# Fitting a minibinder to a transposon-related protein from Burkholderiales

A methionine lies among exposed valines and leucines on a helix of the target, a transposon-related protein from Burkholderiales annotated as an element of external origin. Lysines, arginines and nearby loops complete the site, which faces an 87-residue helical minibinder. Every verdict on binding here comes from a prediction, and the structures too are computed rather than measured.

Target sequence: MDPFADAWSVIEGWLIAEPGVSANELMDRLARMIPDAYAKKAQLRTLQRRVKAWRVERVKEMVLGSLRKHAATPTEA

Starting binder: SPPRAFREFKRAFSEAAKRLRGRPEVFARIVLKLADVLMPGPDDADNPELLEAYRNAVAAARDPGATPAQMAEALIRHLRVFLGVPD

Predicted structure:
């Protein structure tokens, strides 16, 4: 169960725009934006885990993209 | 899962280091971009192991004498700490 599923597109936009943003700051923004869902900030550790997982998946995608680029363009001496 | 994600990254990134071993400047640029995504934030201020692993990865990528294998080792170690995956 993902308590952030409905807000995830907004969270992802912030993560892309602000690579160093903390999960605390993201939670504060969610609490202001969607108080019915997040005013109590009860799910901070879950958000921390989701943000870390997102960053790892982004990194994996970047590596795979770099491998595709360099497989098409020889880089060895 | 974090252990699976780590193993998949390690495999792919080690292969990238091998393919780019003759182009360390290209590999360094990739490492710095990845390190930026994995940069410790305010939530990590009390985790000195993570801060050190991050600094080591950036330092390896900025060392003109470092090989892609050395840079990859440093970034892989950083990701392990970032994910909290046991060795």
């Amino acid at each position: 169960m993902d308590p952030f599923a409905d807000a995830w597109s907004v969270i992802e936009g912030w993560l892309i725009a602000e690579p160093g943003v903390s999960a605390n700051e993201l939670m504060d923004r969610l609490a202001r934006m969607i108080p019915d869902a997040y005013a109590k900030k009860a799910q901070l550790r879950t958000l921390q885990r989701r943000v870390k997982a997102w960053r790892v998946e982004r990194v994996k995608e970047m590596v795979l993209g770099s491998l595709r680029k360099h497989a098409a363009t020889p880089t060895e001496a | 899962s974090p252990p699976r994600a780590f193993r998949e990254f390690k495999r792919a990134f080690s292969e990238a280091a091998k393919r780019l071993r003759g182009r360390p400047e290209v590999f360094a640029r990739i490492v710095l971009k990845l390190a930026d995504v994995l940069m410790p934030g305010p939530d990590d201020a009390d985790n000195p192991e993570l801060l050190e692993a991050y600094r080591n990865a950036v330092a390896a990528a900025r060392d003109p004498g470092a090989t892609p294998a050395q840079m990859a080792e440093a970034l892989i170690r950083h990701l392990r700490v970032f994910l909290g995956v046991p060795d």

Each trial makes its swaps in the working design, meaning the best binder so far, and is compared with it.

## The basic end of the target helix

Binder F82, on helix 4, rests against target K52, R55 and V56. What does F82W do? Predicted binding is about the same, so F82 stays. Tryptophan keeps those neighbors and adds a backbone hydrogen bond to target K52, while binder D43 gains a hydrogen bond to target N24. Either aromatic ring seems to serve.

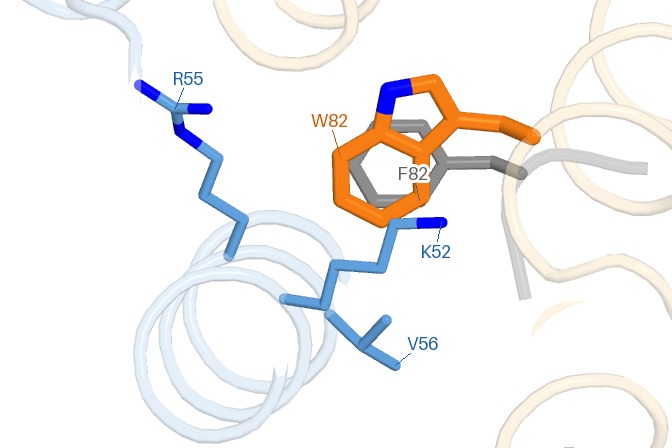
F82W beside target K52, R55 and V56, with the old side chain in gray, the new one in orange and target residues in blue. The close-ups each come from a single predicted structure, whose polar contacts are dashed; the description keeps to bonds found in a majority of the models.

Binder L38, on helix 2, touches target R55 and V59. How does its isomer fare in L38I? The swap is computed to be unfavorable and is dropped. No reliable pose emerges, but isoleucine branches closer to the backbone and may fit this helical position less well.

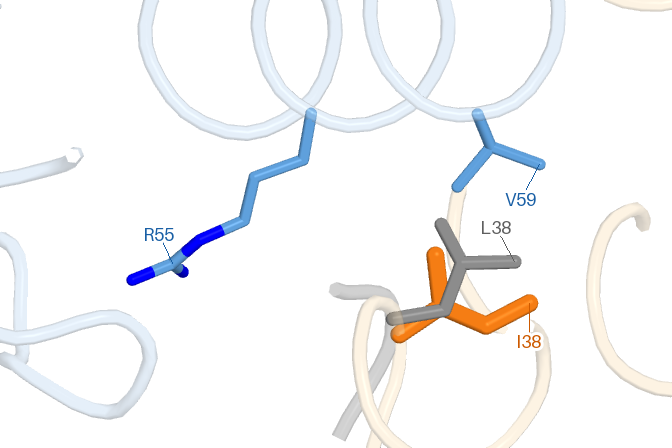
L38I beside target R55 and V59.

## The polar rim and helix 2

Binder E8 forms a salt bridge with target K60, and binder D43, in a loop, hydrogen-bonds to the backbone of target A23. What follows from E8A with D43M? The pair is predicted to diminish binding and is set aside. The binder's placement becomes uncertain. Both swaps remove a carboxylate that had a partner, so either could be responsible.

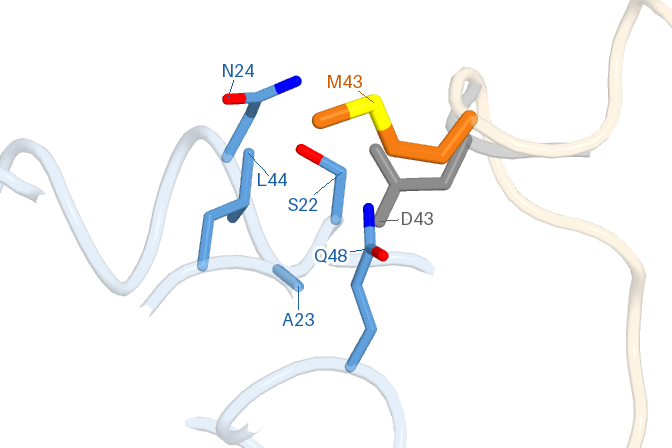
D43M, overlaid on the earlier pose, near target S22, A23, N24 and Q48.

Binder V37 nestles among target R55, R58, V59 and M62, while binder R23 only grazes target T75. What about R23D with V37E? This trial is computed to be unfavorable, and neither swap is kept. There is no dependable pose to inspect. A charge beside target V59 and M62 may be costly, though R23D could contribute too.

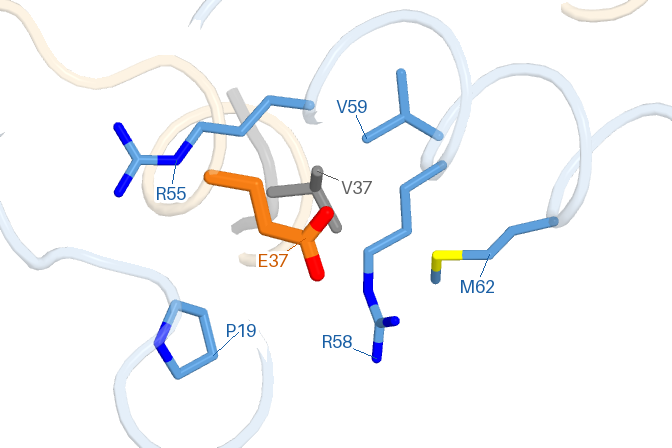
V37E among target R55, R58, V59 and M62.

Suppose D43M, which replaces the partner of target A23, comes with E15D, at a position lacking any steady target contact. What then? The pair is predicted to diminish binding, leaving the working design unchanged. The complex cannot be modelled with confidence. D43M is common to this trial and the E8A trial, which casts suspicion on it without isolating it.

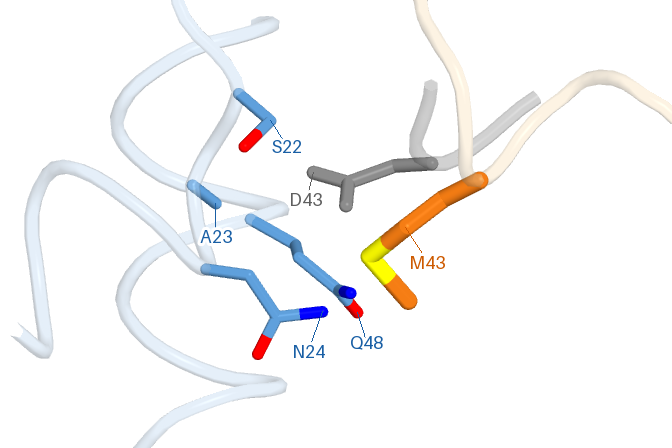
D43M, superimposed on the earlier pose, with target S22, A23, N24 and Q48.

## The nonpolar face of the target helix

Binder A16, on helix 1, touches target L67. What happens with A16L? It is predicted to boost binding greatly and enters the working design. Leucine reaches target S66 as well as L67. Binder E15 and R19 also settle against target L67, and R19 hydrogen-bonds to its backbone. The longer nonpolar side chain probably fills space that alanine leaves open and helps seat its neighbors.

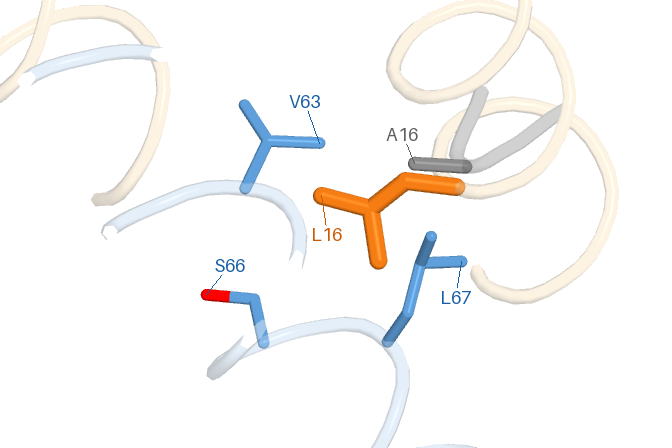
A16L beside target V63, S66 and L67.

Binder F9 lies against target V59 and V63, and D43 is the loop residue beside target A23. How does F9L with D43Y compare? The pair is computed to be roughly neutral and is not adopted. Leucine meets target V59 and K60, and tyrosine leans on target S22. Binder F13 picks up target V59, while binder F82 and L83 lose target V56, so gains and losses may cancel.

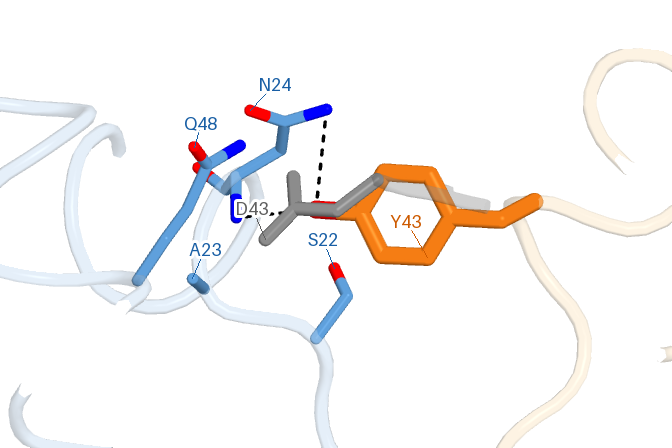
D43Y near target S22, A23, N24 and Q48, with the old binder overlaid on the new pose.

Binder F13 contacts target V63, and binder L16 contacts target S66 and L67. What comes of F13W with L16W? The combination is computed to be strongly unfavorable and is discarded. No trustworthy pose results. Two bulky rings on neighboring helical turns may crowd the interface, although their separate effects are unknown.

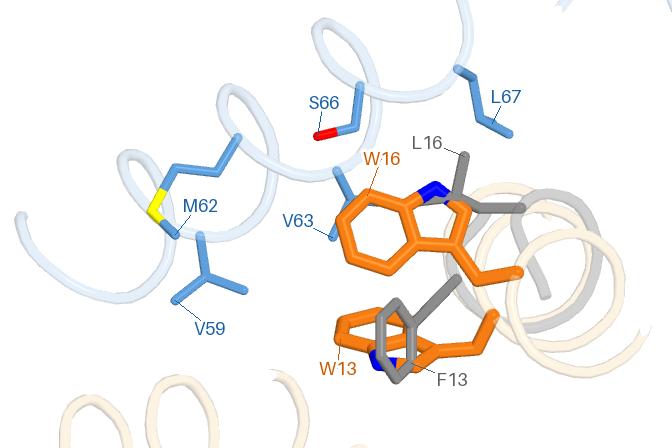
F13W and L16W facing target V59, M62, V63, S66 and L67.

On helix 2, binder L34 sits against target V59, M62 and V63, a turn from binder L38 and its partner, target V59. What is the effect of L34W with L38I? Together they are predicted to diminish binding sharply, so both leucines stay. The bound arrangement is unresolved. L38I is already unfavorable alone, and tryptophan may add crowding.

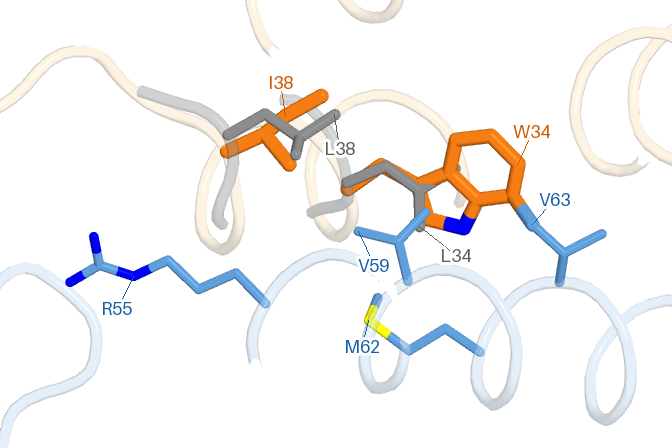
L34W and L38I facing target R55, V59, M62 and V63.

What if binder L16, against target S66 and L67, undergoes the single swap L16H? This is computed to be highly unfavorable, and leucine is retained. Histidine still touches both residues and even hydrogen-bonds to target S66. However, binder R19 loses its hydrogen bond to target L67, and binder V37 loses its backbone hydrogen bond to target R55 and its contact with R58. A polar ring seems a poor substitute for leucine's nonpolar fit.

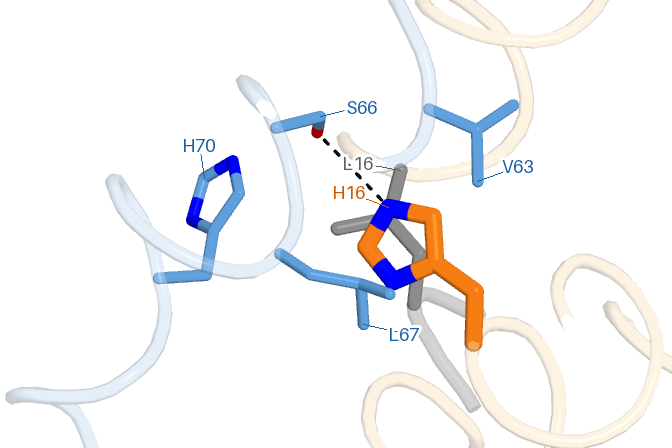
L16H beside target V63, S66, L67 and H70.

Binder L38 lies by both the charged R55 and the nonpolar V59 of the target. How does L38E fare? It is predicted to diminish binding severely and is left out. With no credible pose, the reason is an inference: burying a carboxylate against valine probably costs more than the nearby arginine repays.

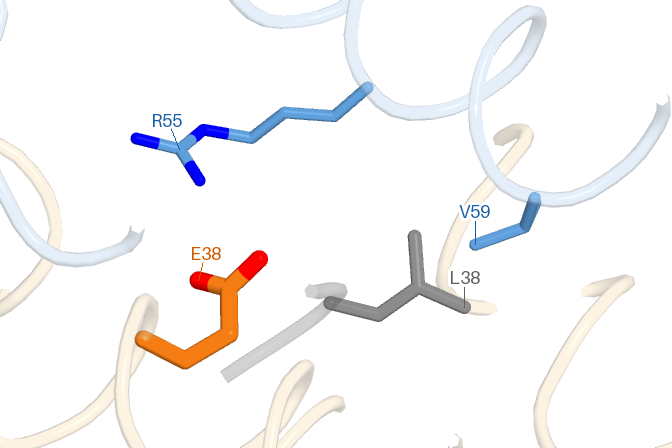
L38E, overlaid on the earlier pose, beside target R55 and V59.

Binder L34 covers target V59, M62 and V63, and binder P42 rests on target S22. Where does L34F with P42V lead? The trial is computed to be very unfavorable, and the working design stands. Phenylalanine keeps the same partners, while valine only brushes target S22. These contacts hardly explain so large a drop. A strained ring fit or a loop loosened by losing proline could account for it.

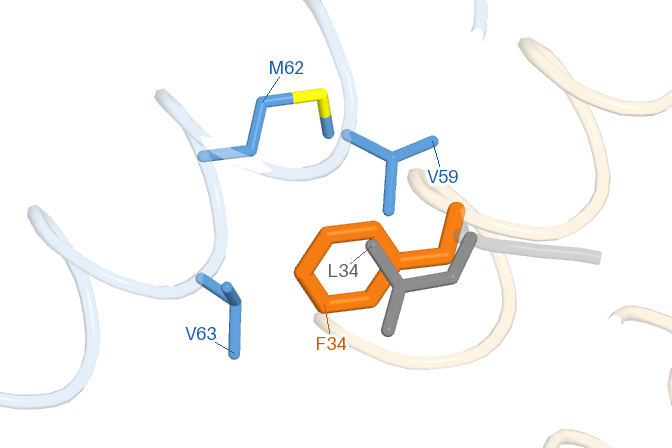
L34F against target V59, M62 and V63.

## The flanks of the helix and the target's glycine loop

Binder A12 is only just within reach of target V63, L64 and L67, and binder L79 skims target V56. What do A12D and L79Y do together? They are predicted to boost binding, and both join the working design. Aspartate contacts target L67, tyrosine contacts target V59, and binder L16 now reaches target H70. The salt bridge from binder E8 to target K60 disappears, as do the links from binder D43 to target A23 and binder F82 to target V56. Added packing may outweigh these losses, but neither swap can be credited alone.

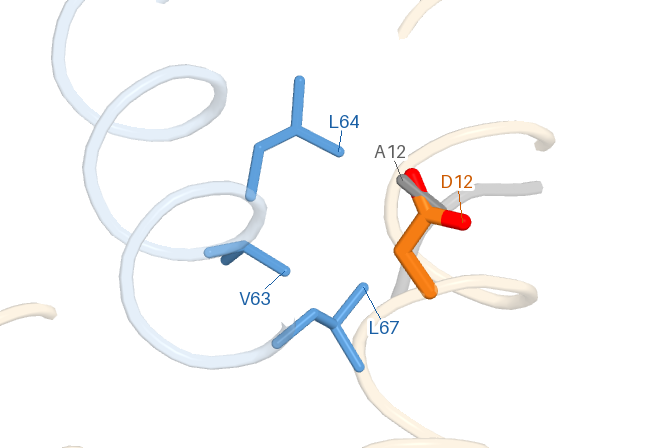
A12D near target V63, L64 and L67.

Binder D36 lightly touches target P19 and G20, and binder M39 rests on that same glycine. What results from D36E with M39R? The pair is computed to be favorable and is carried forward. Glutamate now lies against target G20, while arginine makes only glancing contact there. Glutamate's extra reach may help, as may a more water-friendly residue in the binder's loop, but this trade of contacts leaves the cause open.

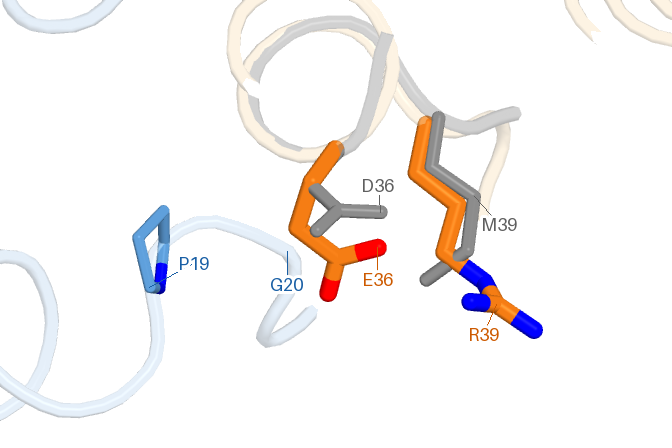
D36E and M39R beside target P19 and G20.

## The middle of the site and its bordering loops

Binder F9 covers target V59 and V63. Binder V37 touches target R55, R58, V59 and M62, with a backbone hydrogen bond to R55. What about F9E with V37Y? The swaps are predicted to diminish binding greatly and are rejected. Glutamate contacts target K60 in place of the valines, and tyrosine lies against target P19, W54, R58 and M62. Binder F13 gains target V59, but binder Y79 loses it and binder L16 loses target H70. Poorer nonpolar cover of the valines is a plausible cause, and either swap could contribute.

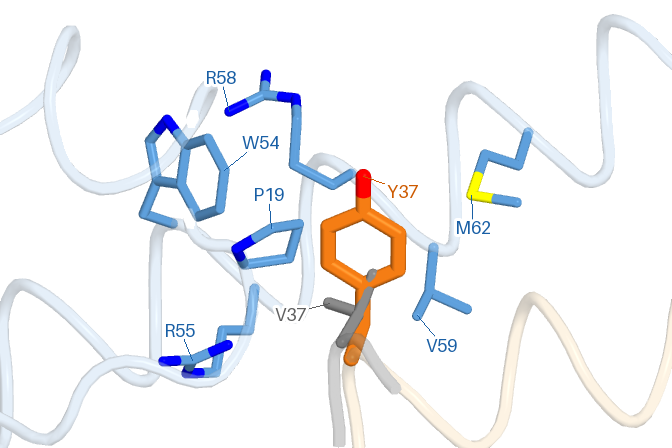
V37Y among target P19, W54, R55, R58, V59 and M62.

Binder R19 hydrogen-bonds to the backbone of target L67 and H70 and lies along L67, A71 and A72, while binder V26 scarcely reaches target H70. How does R19N with V26S turn out? Predicted binding hardly moves, so neither is adopted. Asparagine keeps the bond to target H70 and touches H70 and A72, while serine has no lasting partner. This edge appears to accept shorter polar residues.

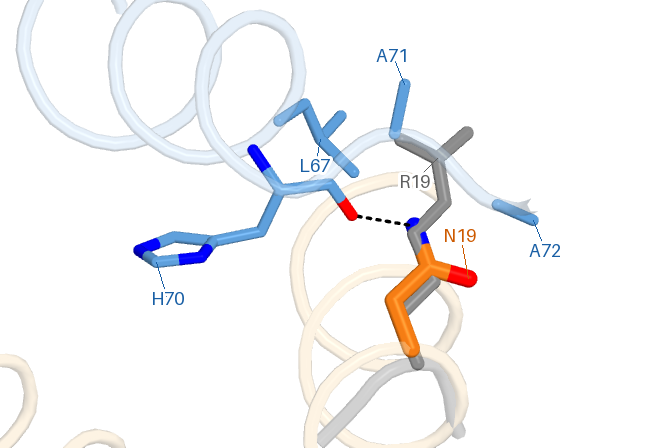
R19N beside target L67, H70, A71 and A72.

What does V37I alone do at the binder position amid target R55, R58, V59 and M62? It is computed to be about neutral, and valine stays. Isoleucine preserves the backbone hydrogen bond and the packing, except with target V59, and binder K33 gains contact with target M62. There seems to be room for an extra carbon but little reward for it.

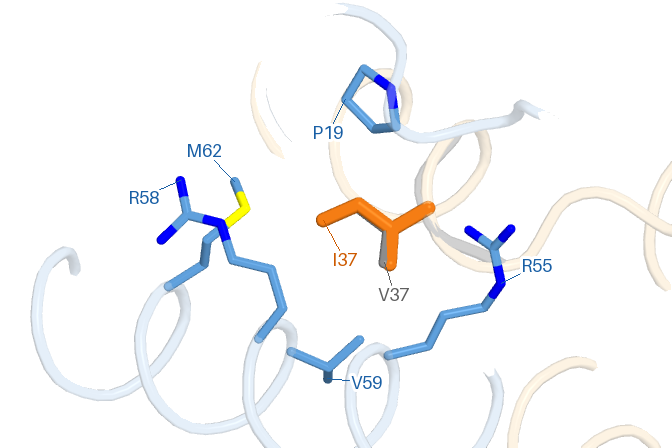
V37I among target R55, R58, V59 and M62.

Binder E36 rests on target G20, next to V37 and its partners on the target helix. What happens with E36I and V37Q? Predicted binding is essentially level, and the working design is unchanged. Isoleucine meets target P19, while glutamine hydrogen-bonds to target R55 and touches R58 and M62. Binder R39 gains packing and a hydrogen bond with target G20, but binder Y79 loses target V59 and binder F82 loses target R55. New polar contacts may offset the lost packing.

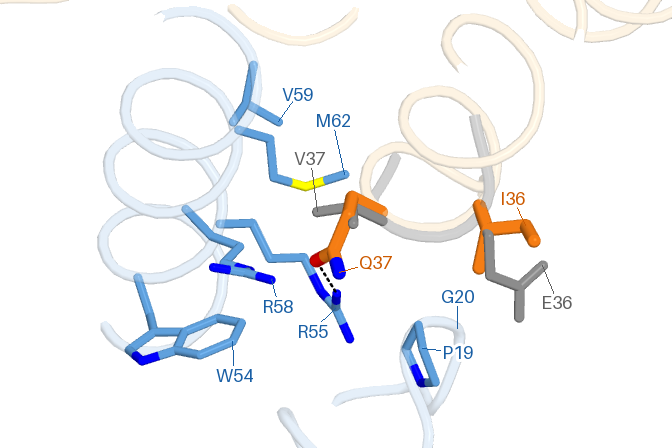
E36I and V37Q near target P19, G20, R55, R58 and M62.

## The whole interface

The best design overall carries A12D, A16L, D36E, M39R and L79Y. Its interface is modelled with confidence, and it is predicted to bind far better than the starting binder.

Final binder: SPPRAFREFKRDFSELAKRLRGRPEVFARIVLKLAEVLRPGPDDADNPELLEAYRNAVAAARDPGATPAQMAEALIRHYRVFLGVPD

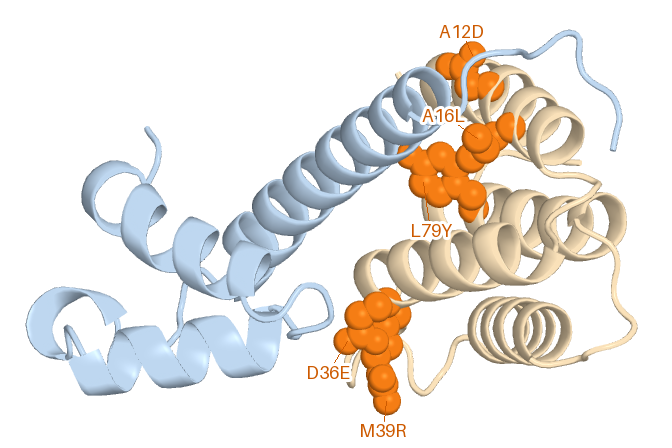
The final complex, with the target in pale blue, the binder in pale orange and side chains that differ from the start as orange spheres.

The predictions favor a binder that covers target V59, M62, V63 and L67 with well-fitted nonpolar side chains. The clearest preferences are for leucine at binder position 16, over alanine or histidine, and at 38, over isoleucine or glutamate. Binder F9, F13 and L34 complete this surface, though their evidence comes only from paired swaps. Binder position 37 accepts valine or isoleucine, or glutamine alongside E36I, and 82 accepts phenylalanine or tryptophan.

Around that core, the predictions favor binder D12 with Y79 and E36 with R39, and they allow arginine or asparagine at 19 to bond with the target's backbone. They disfavor variants that put acids at binder positions 9, 37 or 38, larger rings at 13, 16, 34 or 37, or methionine at 43, although most of those swaps are never seen alone. An added hydrogen bond does not by itself improve predicted binding, and the nonpolar fit appears to matter more.